Replacements in a minibinder against an ArsR family regulator

The target is a DNA-binding transcriptional regulator of the ArsR family, from an unclassified Ochrobactrum.

Target sequence: MSENDIFKALADPTRRAIYEKLATGSLNASALREGMEISQPAMSQHLAVLRGASLVREEKRGRFVNYEVDPDGLALMAQWLMKYRAYWPARIDALKDLLKDMDQ

Starting binder, the first lead: SKLAEEVLEKFREAIAVMKEVAKNDPEFQEYLKERQEIYRRVRGDSGISDRLLRKILPVVSLIKELSEVAAFILRILNQ

Folding the sequences together gives this model.
């Protein structure tokens, strides 16, 4: 999985909220939805994206599925943050160049 | 115009988040200080065309999203 998967997964504030709930403990999809106004299909889709980014993993307990944070995701998030610091200056410089065209 | 105000507000928010991410990095903080001057210059210019603002808005929106993700990750890693 690439660092781009991390950004895509965490750009959505709902997925950030889901991750934070799971950071406090393992939960099934029904418990995750408590206090969130999202449908069961939407939650399932969010969890699939988080799993695809290695941020969340399934824990199967018999016929029930719980979700928990994936420890591998911490290293990937740290790696993305390091690239973000290198990425920021270039994007701000691009914006600076656009704004110079207004300074006639 | 409403578009100009939207662009400026998103840029201001991005700068604020960026300062939070970099608050313990003095070299990066000095770098950001130079970029805050961009915000002040744009804020003082009332003649920005809609065509130019439409080119800027996607860049500012991306910067804002990146800043939000960076702030989130930093919060998680510091727990």
């Amino acid at each position: 999985m690439s660092e781009n998967d991390i950004f895509k997964a965490l750009a959505d504030p709902t997925r950030r909220a889901i991750y934070e709930k799971l950071a406090t403990g393992s939960l099934n999809a029904s418990a995750l939805r408590e206090g969130m106004e999202i449908s069961q299909p939407a939650m399932s889709q969010h969890l699939a994206v988080l799993r695809g980014a290695s941020l969340v993993r399934e824990e199967k307990r018999g016929r029930f599925v719980n979700y928990e944070v994936d420890p591998d995701g911490l290293a990937l998030m740290a790696q993305w943050l390091m690239k973000y610091r290198a990425y920021w200056p270039a994007r701000i410089d691009a914006l600076k160049d656009l704004l110079k065209d207004m300074d006639q | 115009s409403k578009l100009a105000e939207e662009v400026l507000e998103k840029f201001r928010e991005a700068i604020a988040v960026m300062k939070e991410v970099a608050k313990n990095d003095p070299e990066f903080q000095e770098y950001l200080k130079e970029r805050q001057e961009i915000y002040r210059r744009v804020r003082g210019d009332s003649g920005i065309s809609d065509r130019l603002l439409r080119k800027i808005l996607p860049v500012v929106s991306l910067i804002k999203e990146l800043s939000e993700v960076a702030a989130f990750i930093l919060r998680i890693l510091n727990q």

None of these binders has been made or tested, and all structures and binding effects are computed predictions.

1. What consequence does tyrosine in place of the binder's Arg75 have for binding? This third-helix arginine forms a salt bridge with the target's Glu20. Prediction: Binding becomes much weaker. The candidate cannot be placed reliably on the target, and is dropped. A rigid aromatic ring may fit poorly at a charged site that accommodates a flexible side chain.

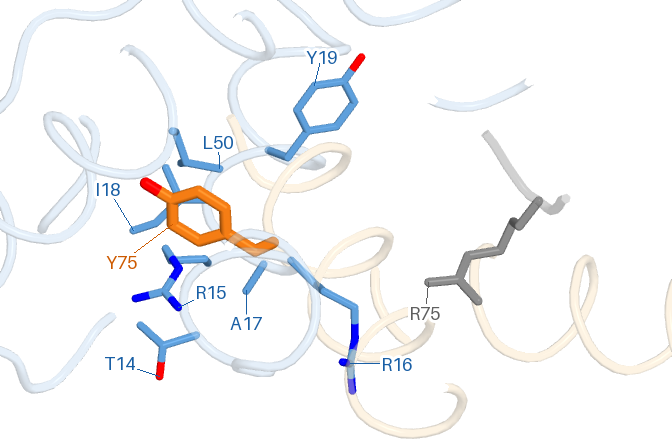
Tyrosine in place of Arg75, overlaid on the earlier pose near the target's Arg16 and Tyr19, with the old side chain gray, the new one orange and target residues blue. Each close-up shows one of several predicted models, with close polar atoms joined by dashes; the text follows the consensus of the predictions, so the two can differ.

2. Are proline in place of Ile56 and aspartate in place of Glu68 expected to enhance or reduce affinity? On the binder's third helix, Ile56 touches the target's Leu98 and Glu68 pairs with its Arg16. Prediction: Expected to reduce it sharply. No dependable binding arrangement emerges, so the lead stands. Proline lacks a backbone hydrogen-bond donor and may distort the helix, though the shorter acid could also contribute.

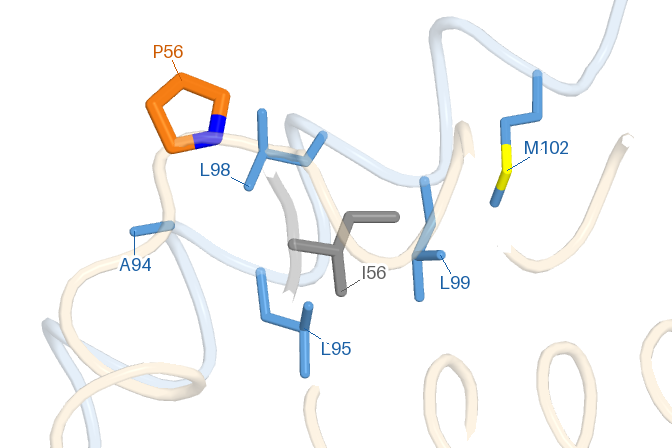
Proline in place of Ile56, overlaid on the earlier pose near the target's Leu95, Leu98 and Leu99.

3. If the current lead acquires alanine in place of Ile38 and tryptophan in place of Leu77, which way would binding move? Second-helix Ile38 rests against the target's Lys96 and Leu99, and third-helix Leu77 against its Ala78. Prediction: Far downward, most likely. The modelled complex is uncertain, and neither replacement is kept. Alanine may leave a gap, tryptophan may crowd its neighbors, or both.

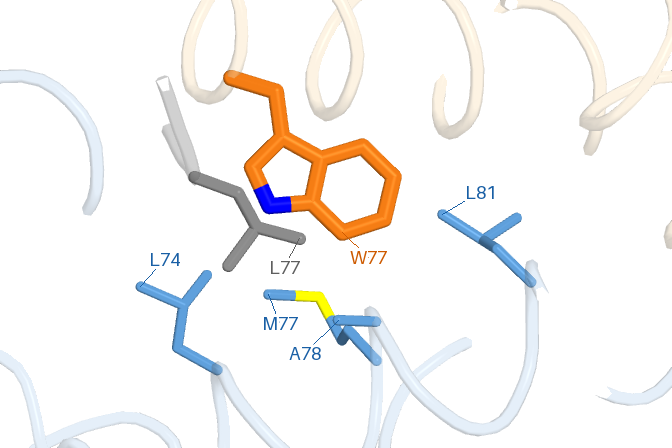
Tryptophan in place of Leu77, with the target's Leu74, Met77, Ala78 and Leu81.

4. Does the candidate with proline in place of Ile76 lose affinity? This isoleucine, near the end of the binder's third helix, lies against the target's Tyr19. Prediction: Yes, much affinity is lost. The model finds no convincing fit, and the lead keeps its isoleucine. Proline probably both removes a hydrophobic contact and disrupts the helix's last turn.

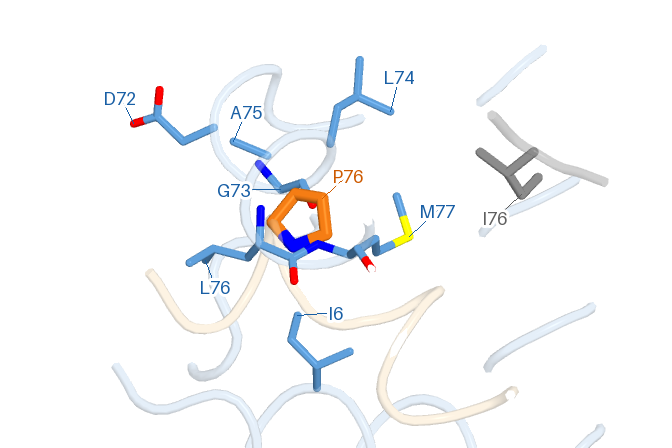
Proline in place of Ile76, overlaid on the earlier pose near the target's Ile6, Leu74 and Met77.

5. What do glutamate in place of Val69 and threonine in place of Phe72 do to binding? On the binder's third helix, Val69 nestles among the target's Phe7, Leu10, Ala11 and Trp80, while Phe72 meets its Leu10, Arg16, Tyr19 and Glu20. Prediction: Binding becomes far weaker. The candidate has no well-defined position on the target and is set aside. Burying a charge among nonpolar residues and removing a broad ring are both plausible causes.

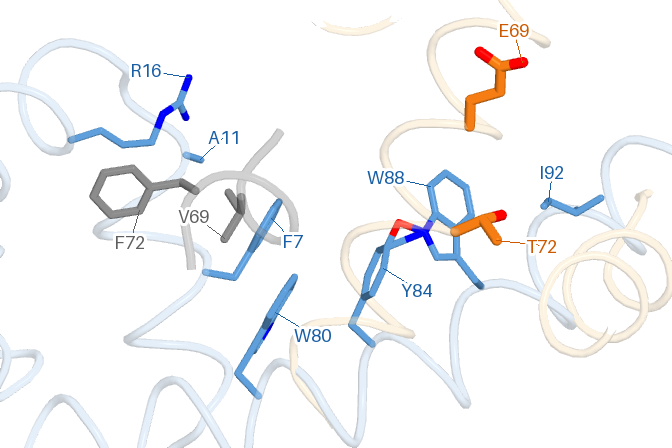
Glutamate in place of Val69 and threonine in place of Phe72, overlaid on the earlier pose near the target's Phe7, Ala11, Arg16 and Trp80.

6. Should tyrosine in place of Phe28 and glutamate in place of Leu62 enhance or reduce affinity? The binder's second-helix Phe28 contacts the target's Trp88, and third-helix Leu62 contacts its Phe7. Prediction: They should enhance it. Tyr28 lies against the target's Tyr84 and Arg85, Glu62 forms a salt bridge with its Arg91, and the binder's Tyr31 picks up Trp88. Added polar groups may suit these arginine-bordered sites, though neither replacement can be credited alone. This candidate becomes the current lead.

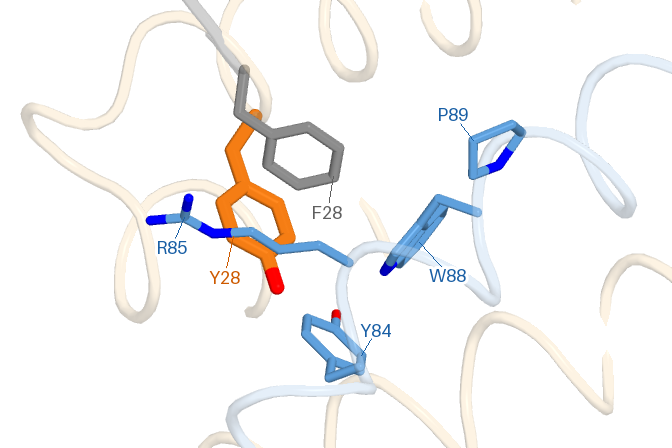
Tyrosine in place of Phe28, with the target's Tyr84, Arg85, Trp88 and Pro89.

7. Suppose the current lead takes methionine in place of Glu27 and glutamate in place of Ala70: where would binding go? Glu27, in the second helix, pairs with the target's Arg85, and Ala70, in the third, sits against its Trp80 and Tyr84. Prediction: Downward, most likely. Glu70 touches the target's Leu81 and hydrogen-bonds to its Tyr84, and the binder's Tyr28 hydrogen-bonds to Arg85. But Met27 merely rests against Arg85, which also loses its salt bridge with the binder's Asp25. Lost charge pairing or crowding at position 70 could explain the decline. The lead is unchanged.

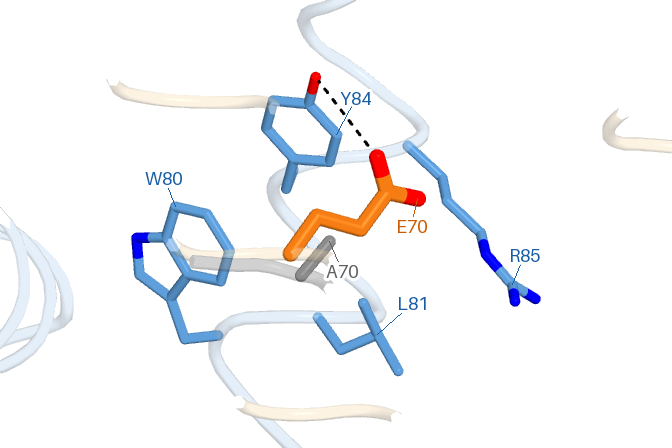
Glutamate in place of Ala70, with the target's Trp80, Leu81, Tyr84 and Arg85.

8. Is affinity lost with arginine in place of Tyr28 and glutamine in place of Glu34? On the binder's second helix, Tyr28 contacts the target's Tyr84 and Arg85, while Glu34 touches its Ile92 and pairs with its Lys96. Prediction: Yes, affinity is lost. Arg28 brings a positive charge close to Arg85, and neutral Gln34 only grazes Ile92 and Lys96. Both replacements probably match this basic stretch of the target less well, and neither is retained.

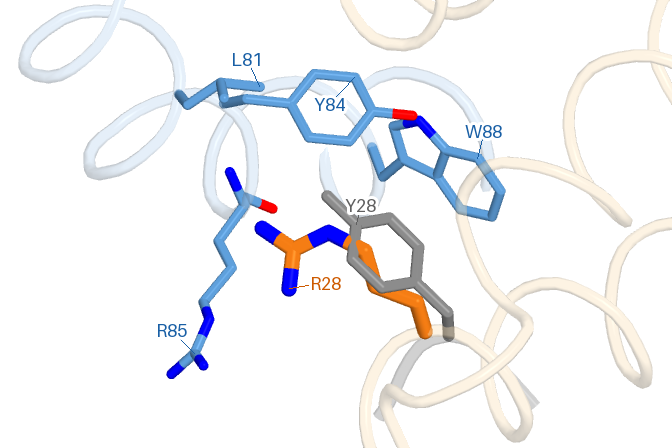
Arginine in place of Tyr28, with the target's Tyr84, Arg85 and Trp88.

9. How is binding affected by phenylalanine in place of Arg75 and aspartate in place of Leu77? Near the end of the binder's third helix, Arg75 pairs with the target's Glu20 and Leu77 touches its Ala78. Prediction: Binding weakens greatly. No trustworthy complex is obtained, so the lead stays. An aromatic ring at position 75 may again be the trouble, and aspartate also puts a charge at a nonpolar contact.

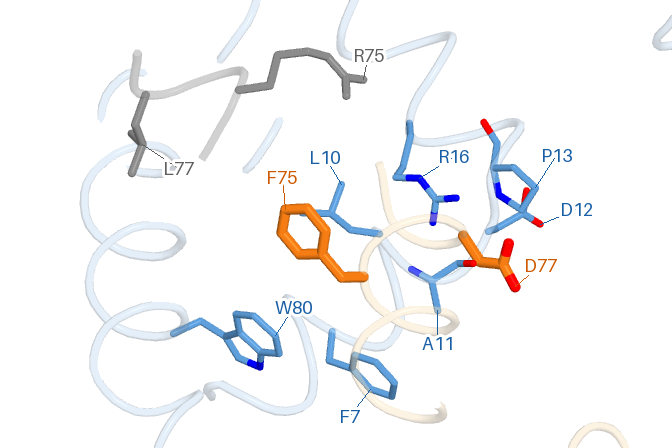
Aspartate in place of Leu77 and phenylalanine in place of Arg75, overlaid on the earlier pose near the target's Phe7, Leu10, Arg16 and Trp80.

10. Are serines in place of Glu62 and Glu65 expected to raise or lower affinity? These third-helix binder residues respectively pair with the target's Arg91 and lean on its Phe7. Prediction: Expected to lower it substantially. How the candidate would bind is left unresolved, and it is discarded. Serine is short and favors helices less than glutamate, so the pair may cost both reach and helix stability.

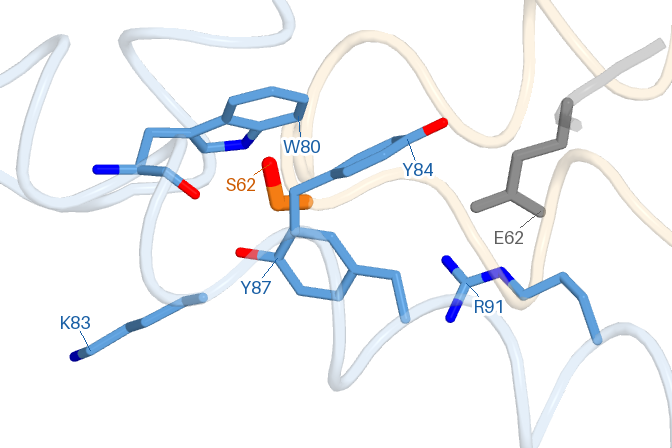
Serine in place of Glu62, overlaid on the earlier pose near the target's Tyr84, Tyr87 and Arg91.

11. Were the current lead to receive glutamine in place of Tyr31 and serine in place of Ile63, which way would binding shift? Second-helix Tyr31 covers the target's Trp88 and Pro89, and third-helix Ile63 meets its Trp88 and Arg91. Prediction: Steeply downward, most likely. The model settles on no credible arrangement, and the lead holds. Both replacements withdraw nonpolar surface from around Trp88, which probably needs that cover.

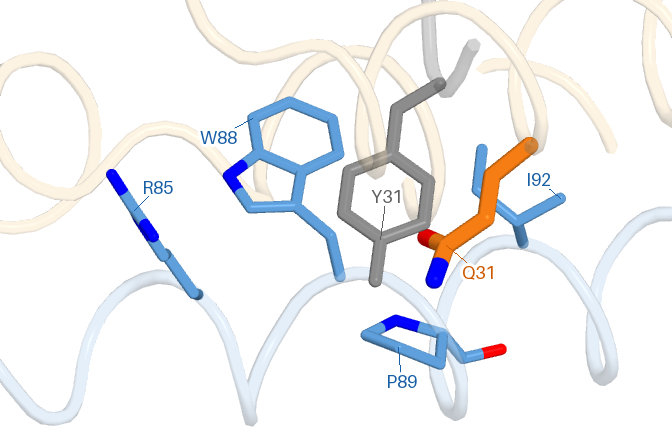
Glutamine in place of Tyr31, overlaid on the earlier pose near the target's Trp88, Pro89 and Ile92.

12. Does the candidate with valine in place of Leu66 and lysine in place of Arg75 lose affinity? On the binder's third helix, Leu66 touches the target's Phe7, Trp80, Tyr84, Tyr87 and Arg91, and Arg75 pairs with its Glu20. Prediction: Yes, it does. Lys75 preserves the salt bridge and Val66 keeps the aromatic contacts, but Val66 falls short of Arg91, and the binder's Val60 leaves the target's Leu95. Valine's shorter reach and lower helix preference may be responsible, though lysine cannot be excluded. Neither is adopted.

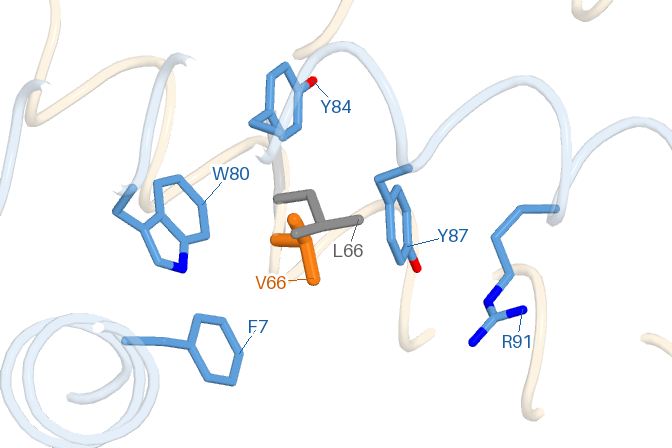
Valine in place of Leu66, with the target's Phe7, Trp80, Tyr84, Tyr87 and Arg91.

13. What consequence do leucine in place of Arg35 and glutamate in place of Leu66 have for binding? The binder's second-helix Arg35 lies against the target's Trp88 and Ile92, while third-helix Leu66 sits among its Phe7, Trp80, Tyr84, Tyr87 and Arg91. Prediction: Binding becomes much stronger. Glu66 still contacts Phe7, Trp80 and Tyr84 and adds a salt bridge with Arg91, apparently suiting a site that is both aromatic and basic. Leu35 only brushes the target, but removing a positive charge from a nonpolar patch may help too. Their shares cannot be separated, and both enter the current lead.

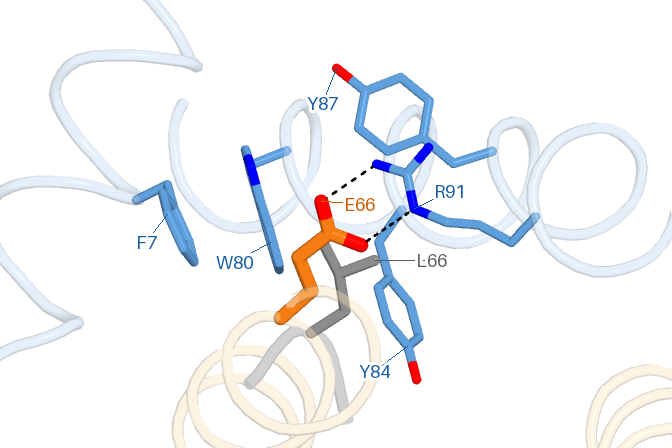
Glutamate in place of Leu66, with the target's Phe7, Trp80, Tyr84, Tyr87 and Arg91.

14. Is lysine in place of Glu62 expected to enhance or reduce affinity? This glutamate, on the binder's third helix, forms a salt bridge with the target's Arg91. Prediction: Expected to do neither. Lys62 makes only faint contact with the target's Phe7 and Arg91, while the binder's Leu35 settles against Trp88. With Glu66 available to pair with Arg91, the bridge from position 62 seems dispensable. The lead keeps Glu62.

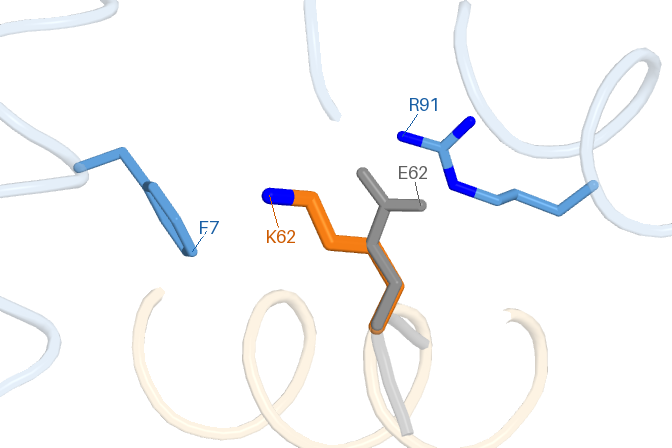
Lysine in place of Glu62, with the target's Phe7 and Arg91.

15. If the current lead acquires arginine in place of Ile48 and glutamate in place of Ala70, which direction would binding take? Ile48, in a loop, touches the target's Met102, and third-helix Ala70 faces its Trp80 and Tyr84. Prediction: Downward, most likely. Arg48 finds no lasting partner. Glu70 reaches the target's Leu81 and pairs with its Arg85, but the binder's Val21 and Tyr28 lose touch with Tyr84. The larger side chain may displace its neighbors, and the lost loop contact may add to the cost. The lead remains.

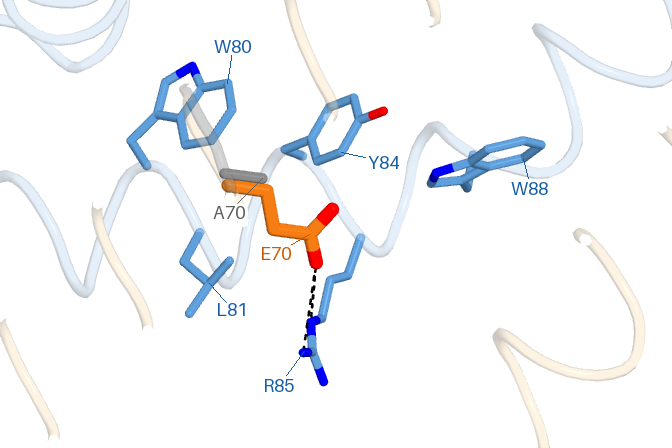
Glutamate in place of Ala70, with the target's Trp80, Leu81, Tyr84 and Arg85.

16. Does affinity fall with methionine in place of Glu65 and aspartate in place of Arg75? On the binder's third helix, Glu65 now only skims the target's Phe7, and Arg75 pairs with its Glu20. Prediction: No, affinity is roughly preserved. Met65 lies against the target's Phe7 and Ala11, while Asp75 brings a like charge near Glu20. A nonpolar gain may offset an electrostatic loss, or both may matter little. Either way, the Glu20 bridge appears nonessential here. The lead does not change.

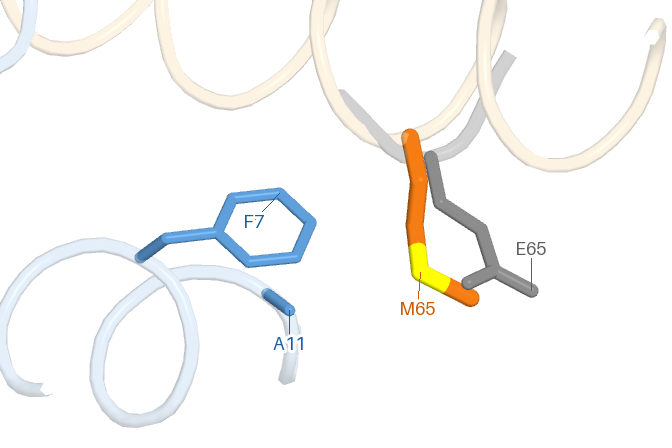
Methionine in place of Glu65, with the target's Phe7 and Ala11.

17. What does methionine in place of Ile63 do to binding? This isoleucine, on the binder's third helix, contacts the target's Trp88 and Arg91. Prediction: Binding becomes stronger. Met63 itself keeps only Arg91, but the binder's Phe11, Val21 and Tyr31 gain contacts with the target's Leu95, Trp88 and Ile92 respectively, while some others lapse. A flexible, unbranched side chain may let the surrounding helices settle better, although the contacts alone do not establish this. The candidate becomes the current lead.

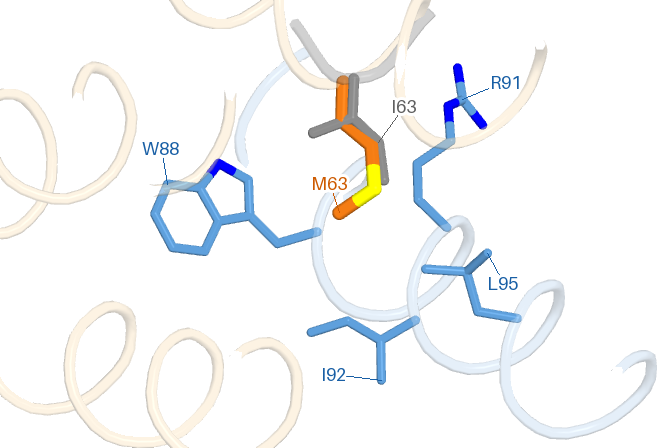
Methionine in place of Ile63, with the target's Trp88, Arg91, Ile92 and Leu95.

18. Are lysine in place of Glu68 and methionine in place of Ala70 expected to enhance or reduce affinity? On the binder's third helix, Glu68 now just grazes the target's Arg16, and Ala70 rests against its Trp80 and Tyr84. Prediction: Expected to reduce it. Lys68 remains marginal, while Met70 extends to the target's Leu81 and Trp88. As in candidate 15, the binder's Val21 and Tyr28 lose the target's Tyr84, suggesting crowding, though position 70 is never changed alone. Neither replacement is kept.

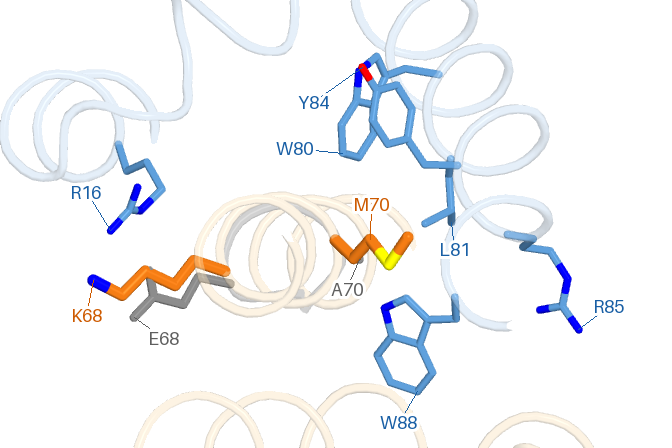
Methionine in place of Ala70 and lysine in place of Glu68, with the target's Arg16, Trp80, Leu81, Tyr84 and Trp88.

The best design overall is candidate 17, which carries Tyr28, Leu35, Glu62, Met63 and Glu66. It has a confidently modelled interface and is predicted to bind far better than the starting binder.

Final sequence: SKLAEEVLEKFREAIAVMKEVAKNDPEYQEYLKELQEIYRRVRGDSGISDRLLRKILPVVSEMKEESEVAAFILRILNQ

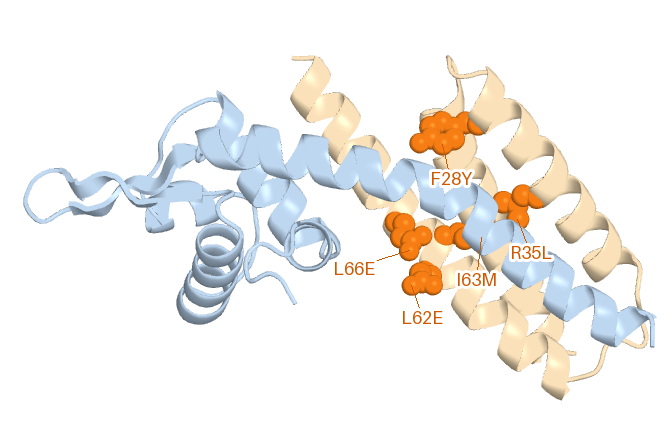
The whole final complex, with the target pale blue, the binder pale orange and side chains that differ from the start as orange spheres.

What does this target want from a binder? The predictions favor an intact third helix, with hydrophobic Val69, Phe72, Ile73, Ile76 and Leu77 against the target surface that includes Phe7, Leu10, Tyr19, Ala78 and Trp80. They favor a small residue at binder position 70, methionine over isoleucine at 63, and aromatic rings at 28 and 31 around the target's Tyr84 and Trp88. Nonpolar binder residues at 38 and 48 cover its Leu99 and Met102. Acids appear to suit the target's basic residues, notably Glu66 opposite Arg91, accompanied by Leu35, and Glu34 opposite Lys96. Charge seems more negotiable at 62 and 75.

The predictions disfavor proline in the third helix, aromatic rings at 75, larger side chains at 70, positive charge beside the target's Arg85, and polar replacements at the central hydrophobic contacts of 63, 69 and 72. Many of these preferences come from paired replacements, so they are less certain for any single position.